Designing a minibinder against a DUF5085 family protein

Our target is a DUF5085 family protein from an unclassified Cellulosilyticum.

Target sequence: MISMRDSICYQNVISKKDTFYYKDMGRHLSEFLRQVRLAGAHPNGNVFCALNNVPQEKIMKVEFFVPVKDEDIQETSDLRFYSYFSIDDMMSIRIKSRFEENTEKAYSALLELMKATSLKQVTPPFHIMNNVDGKRFVTLKIGYRAF

Starting binder, our first template: MRRRPSADDFDDDDDDDFESILAAFSKPALPPLRLFWILMMVQVEYNLSFDTMIDILEEFDEVSDDADDEELVEALAEIVARYAR

Predicted structure:
Amino acid sequence: MISMRDSICYQNVISKKDTFYYKDMGRHLSEFLRQVRLAGAHPNGNVFCALNNVPQEKIMKVEFFVPVKDEDIQETSDLRFYSYFSIDDMMSIRIKSRFEENTEKAYSALLELMKATSLKQVTPPFHIMNNVDGKRFVTLKIGYRAF
Amino acid sequence: MRRRPSADDFDDDDDDDFESILAAFSKPALPPLRLFWILMMVQVEYNLSFDTMIDILEEFDEVSDDADDEELVEALAEIVARYAR
């Protein structure tokens, strides 16, 4: 089931754009988390991410995001701080099980609906990781506009 | 402090077209995408603390550079199981 007019809305988010060979993702994610800690920040939610490329040659371009409790974090050359991170007018779909196997269906459904409704995608795909009452799911969200 | 992001914040000349990314993901999982999913899902499998996530990921980074994707996935699963007990 695709939701229309969905949104991302967080107060106080730290992000980092990164580029890496895919097998190095663990190191790059842990470095992001350590940088967040060294900045004195206190997490207030799960890391979520945007994928900024087709990973040809096994290189990934990713932006990592983490909500934090802190209202004033000093940016660095690597870290961005948003006091309010909000994107409206998103279409989204949840993947509730067999995440590796069901992602292609979810992305295909979003792509097909966007084409059928003549909407322009204006954000990369966001991947929101959730665990609510022991139920794990991923919400894929994309921002859109009318032509 | 930065204000709200806008669509212009995501329009980077170095990035692939947004629809091309969706199309790539709409096909059978590529090895980079499979590992990406598994790593991102670790944080929701076991209600892990921020510090535990760092420990897991740093231990995972010590797995051999010449491990194939299945070996990496298996190694990650073993590491996570030790911390989730």

Every structure and every effect on binding here comes from computation, not from experiment.

So, the R3M/I54N mutant versus the template: the mutant is predicted to bind more weakly. Binder position 3 only grazes the target either way. In helix 3, I54 lies against target L33 and R34, whereas asparagine hydrogen-bonds to target S30 instead. That bond may be poor payment for the lost nonpolar contact.

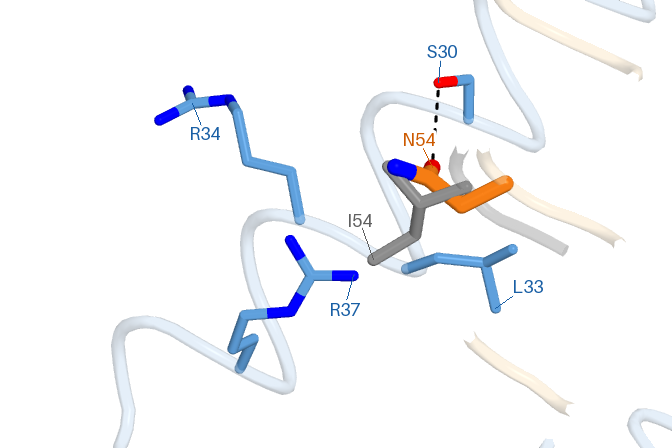
I54N near target S30, L33, R34 and R37, with the old side chain gray, the new one orange and the target blue. Here and below, any dashes link polar atoms that lie close in one sampled model; the description keeps to bonds found in a majority of the models.

If we introduce A24V and D69A, we see looser predicted binding. Valine keeps target V54 and adds Y107. Alanine, in helix 4, still touches target Y22 but cannot make the aspartate's hydrogen bond to it. The pose also shifts, so that bond is only one suspect.

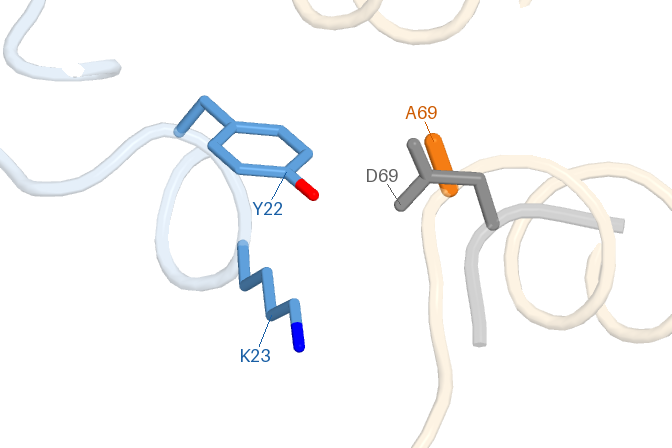
D69A beside target Y22 and K23.

Relative to the template, F25W with D61W weakens the modelled association. The loop's W25 keeps target L51 and Y107 and adds P55, while W61 rests on target R27 as aspartate did. Binder L22 exchanges some partners, but the contacts offer no clear explanation.

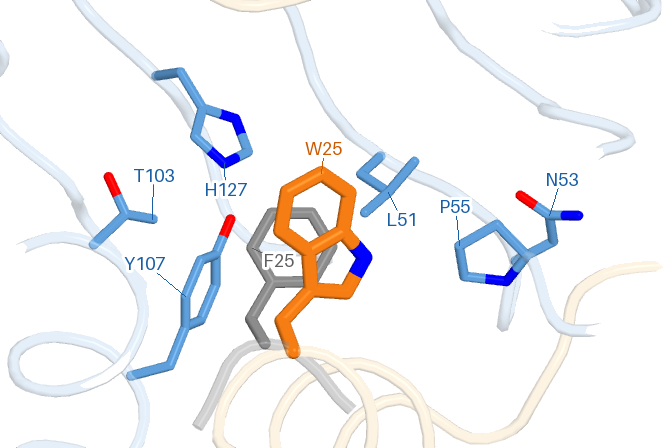
F25W among target L51, P55, Y107 and their neighbours.

Grafting Q43K and L57I onto the template loosens its predicted grip. In helix 2, Q43 hydrogen-bonds to the backbone of target V47, while lysine merely brushes N46. Isoleucine keeps the leucine's partners, target G26, L29 and S30. The binder adopts a different pose, making blame hard to assign.

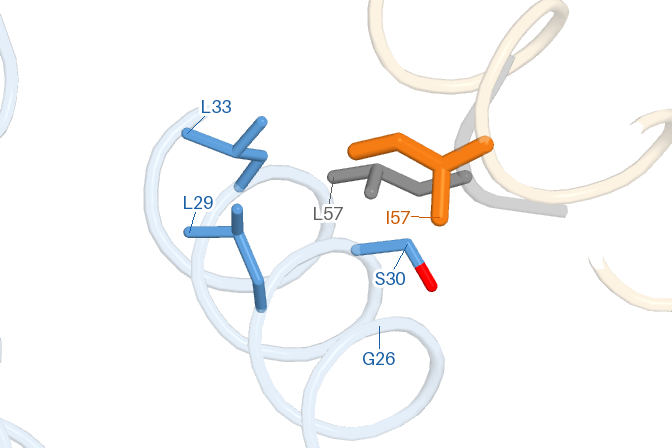
L57I against target G26, L29, S30 and L33.

A29Q with R34T is predicted to make the binder more potent. Binder position 29 is peripheral before and after. Threonine, in helix 2, gives up the arginine's salt bridge to target E100 but stays in contact. The binder shifts: its acidic loop loses contacts, while its L33, L35 and F36 gain target H127, M25 and L29, respectively. Better seating of helix 2 may explain the gain. We carry both mutations forward as the new template.

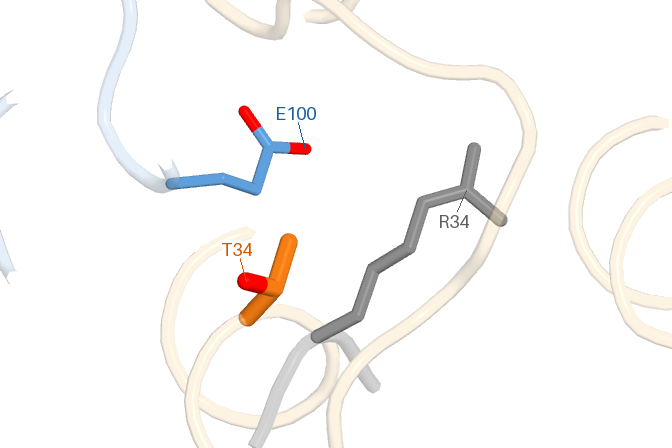
R34T next to target E100.

Now L30I/P32I versus this template: the mutant binds more weakly in the model. I30 picks up target K58, while I32, early in helix 2, loses it. Proline suits the start of a helix, and replacing it may unsettle this one. Indeed, the pose shifts and binder F36 leaves target L29 and V47.

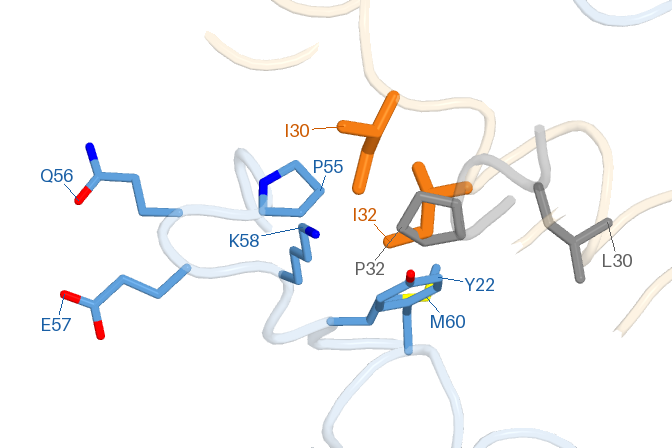
P32I and L30I near target Y22, P55, K58 and M60.

If we introduce Q43A and D69E, we get much looser predicted binding. Binder position 43 now only skims target N46, whichever residue it holds. Glutamate keeps the charge at 69 but loses the hydrogen bond to target Y22, suggesting that side-chain length matters. Helix 2 also sheds its recent gains.

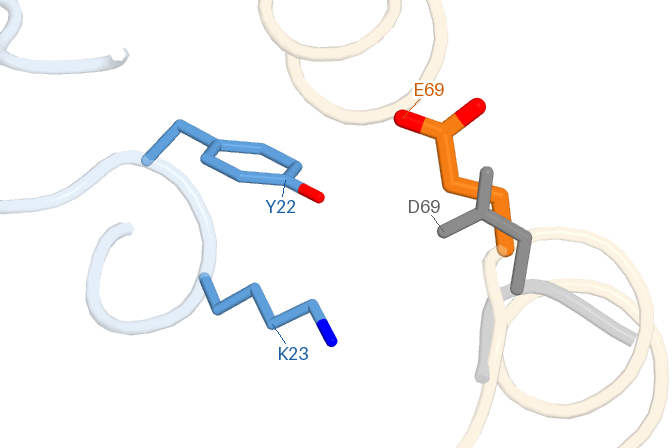
D69E beside target Y22 and K23.

Relative to the template, F36Y with L57T greatly weakens the computed association. Binder F36 nestles among target M25, L29, V47, F48, C49 and F64, and tyrosine retains only M25 and C49. This greasy pocket probably has little use for a hydroxyl. T57 keeps the leucine's partners, though it is smaller and more polar.

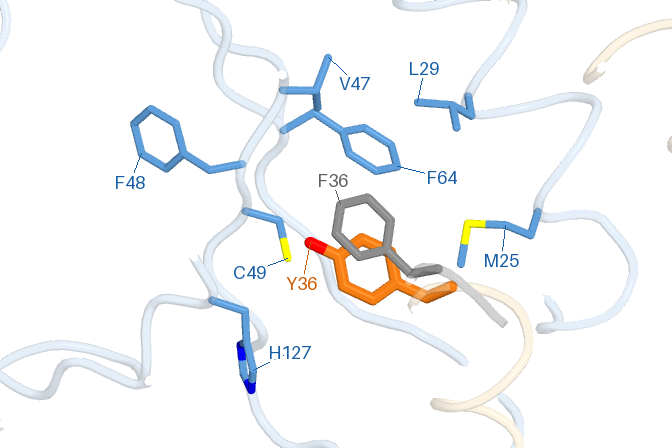
F36Y among target M25, L29, V47, C49 and F64.

Grafting on F36W and D51W sharply loosens the predicted grip. W36 touches the same pocket residues, but binder M40 loses target L29, perhaps through crowding. In helix 3, W51 still touches target R37 but forfeits the aspartate's salt bridge. Either mutation could be costly.

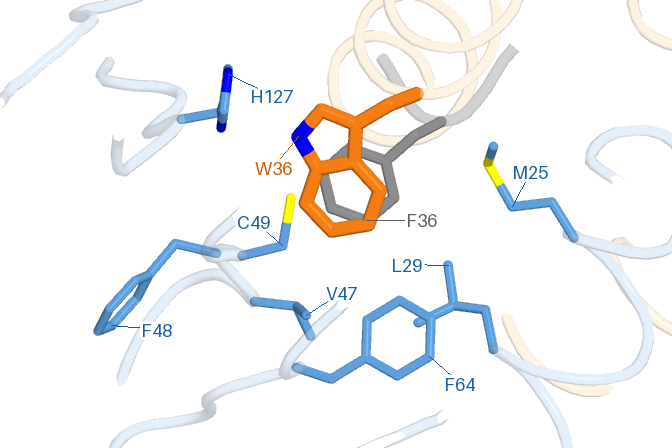
F36W among target M25, L29, V47, C49 and F64.

M40F with D69L is expected to make the binder far less potent. In helix 2, F40 adds target C49 and F64 to the methionine's partners, while binder F36 loses target L29 and V47, as though the rings compete for space. L69 loses the hydrogen bond to target Y22 and finds no stable replacement.

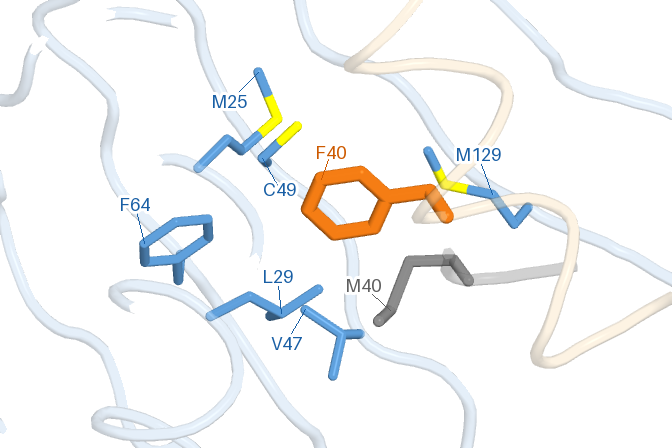
M40F near target L29, V47, C49, F64 and M129.

So, S26A/L35H versus the template: predicted binding is weaker. The backbone of binder S26 hydrogen-bonds to target E100, but in the shifted pose alanine sits by target Y107 and S108. Histidine keeps target Y22 and loses M25, plausibly because a polar ring suits methionine less well than leucine does.

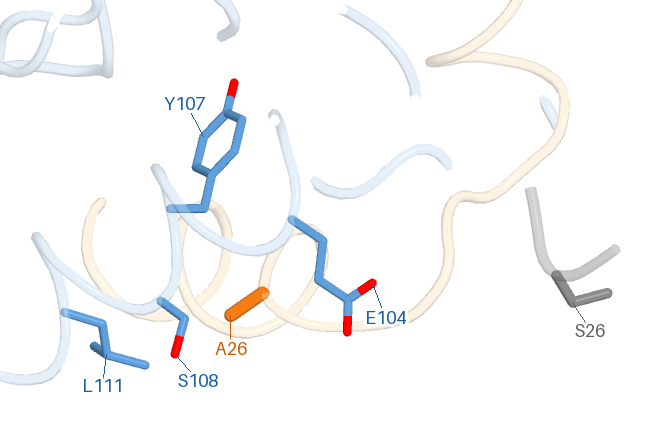
S26A near target E104, Y107 and S108, with the old binder laid onto the new pose.

If we introduce L33N and W37K, predicted binding holds about steady. Asparagine leaves target H127 for L51, P55 and a hydrogen bond to N53. Lysine loses the tryptophan's contacts with target F99 and V138 but hydrogen-bonds to T103. These exchanges may cancel out, and the template stays.

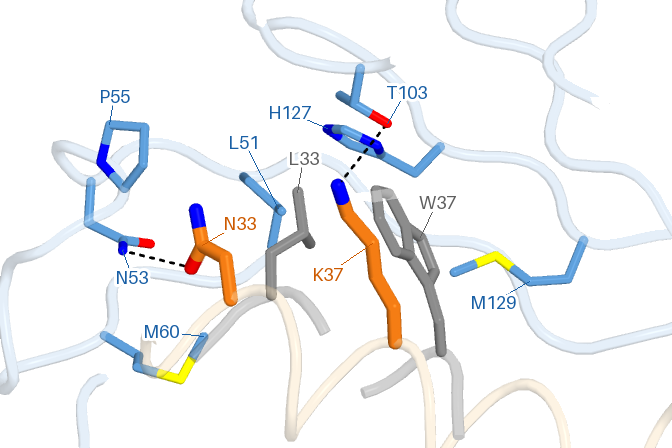
W37K and L33N near target N53, T103, H127 and M129.

Relative to the template, F25I with M41E greatly weakens the modelled association. Binder F25 now lies on target F99 and E100, whereas isoleucine contacts P55, E104 and Y107. In helix 2, E41 gains a salt bridge to target R136 but also leaves F99. Losing cover on that aromatic ring may be the cost.

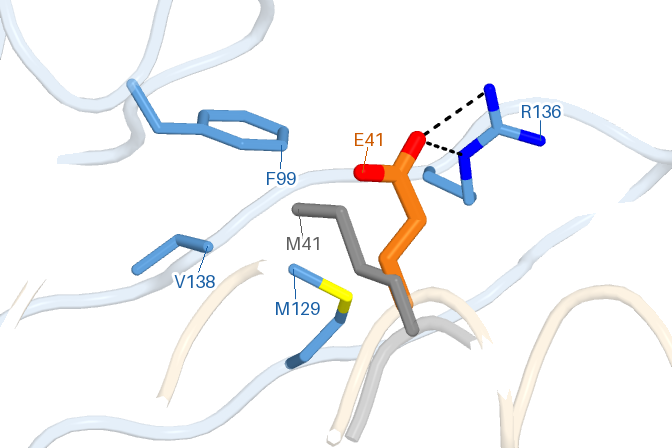
M41E near target F99, M129, R136 and V138.

Grafting on F50Y and L57V loosens the predicted grip. In helix 3, tyrosine hydrogen-bonds to the target backbone at G45 and V47 but loses V36 and V66. The shorter valine no longer reaches target L29. Again, new hydrogen bonds apparently fail to repay lost nonpolar packing.

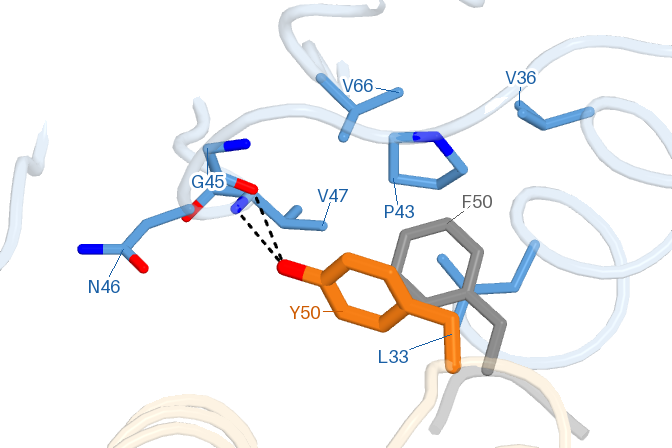
F50Y among target L33, V36, P43, G45 and V47.

P31L with W37F is predicted to make the binder more potent. Just before helix 2, leucine keeps target E100 and adds Q56 and E104. Phenylalanine drops target T103 but retains F99, H127, M129 and V138. As the pose adjusts, binder L33 gains target P55 and binder T34 gains F99. The smaller ring may let the helix settle, though we cannot separate the mutations. Both enter the template.

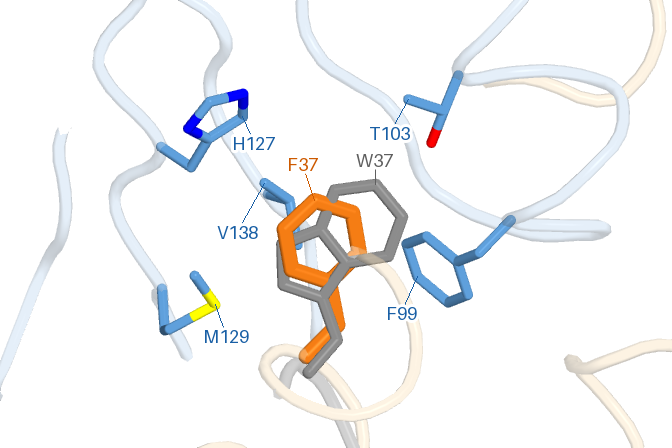
W37F among target F99, T103, H127, M129 and V138.

Now R3K/M41E versus the updated template: they are predicted to bind about equally, so the template stays. K3 engages the previously loose N-terminus through a salt bridge to target E75, although it also nears the like-charged R80. E41 bridges to target R136 and this time keeps F99, while binder A24 loses its backbone bonds to target R98 and F99. So glutamate at 41 is not always costly, hinting that context or F25I drove the earlier drop.

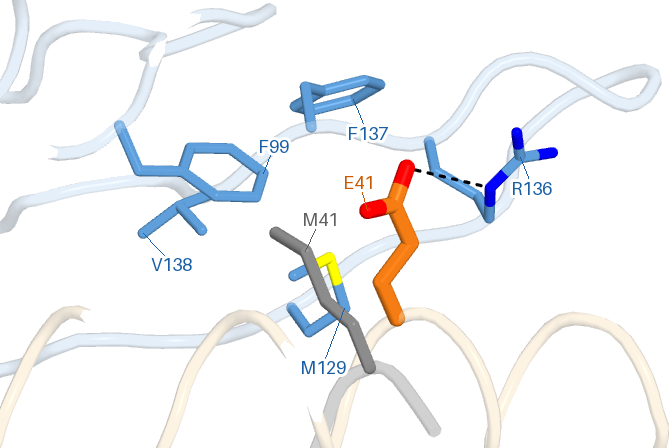
M41E near target F99, M129, R136, F137 and V138.

If we introduce P5A and F18I, we see looser predicted binding. Neither original residue holds a stable contact in this template. A5 makes backbone bonds to target Y84 and S86, and I18, in helix 1, packs against target Y107, L111 and I142, among others. Yet the shift breaks the bonds from binder S20 to target R136 and from binder A24 to target R98 and F99. More contacts evidently need not mean a better design.

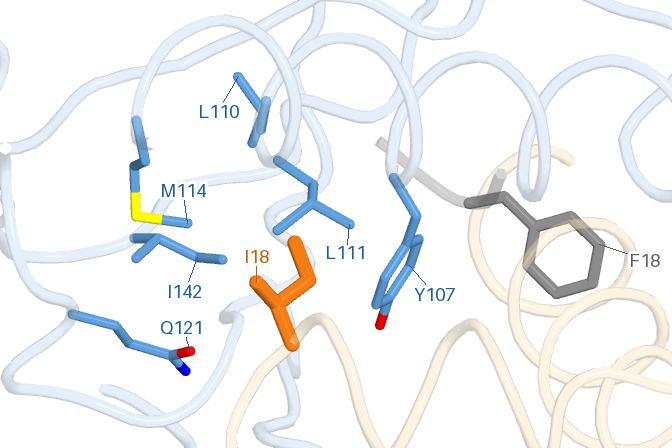
F18I near target Y107, L111, M114, Q121 and I142, with the old binder laid onto the new pose.

The best design therefore carries A29Q, P31L, R34T and W37F. It is predicted to bind far better than the start, with a confidently modelled interface.

Final sequence: MRRRPSADDFDDDDDDDFESILAAFSKPQLLPLTLFFILMMVQVEYNLSFDTMIDILEEFDEVSDDADDEELVEALAEIVARYAR

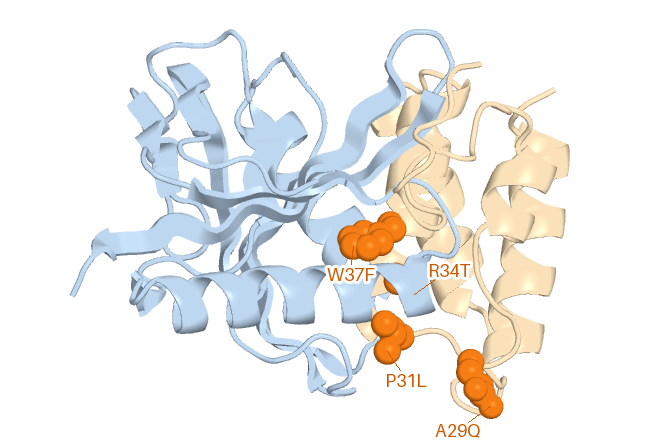
The final complex, with the target pale blue, the binder pale orange and side chains that differ from the start as orange spheres.

What does this target want? Remembering that mutations always came in pairs, the predictions favor a hydrophobic face on binder helix 2. F36 fills the pocket around target L29, V47, C49 and F64, flanked by L35 and M40, while F37 covers target F99, H127 and M129. Leading into that helix, they favor F25 on target F99, then L31 and P32, with a compact threonine at 34.

On binder helix 3, they favor nonpolar F50, I54 and L57 against the target helix running from G26 to R37. Around the edges, binder D51, E58 and D61 pair with target R37, R34 and R27, respectively, and a short aspartate at 69 hydrogen-bonds to target Y22.

The predictions disfavor larger rings at binder positions 36 and 40, hydroxyls on the rings at 36 and 50, beta-branched residues at 57 and the replacements tried for D69. Extra N-terminal contacts bring no predicted benefit when they come at the expense of the hold on target R98 and F99.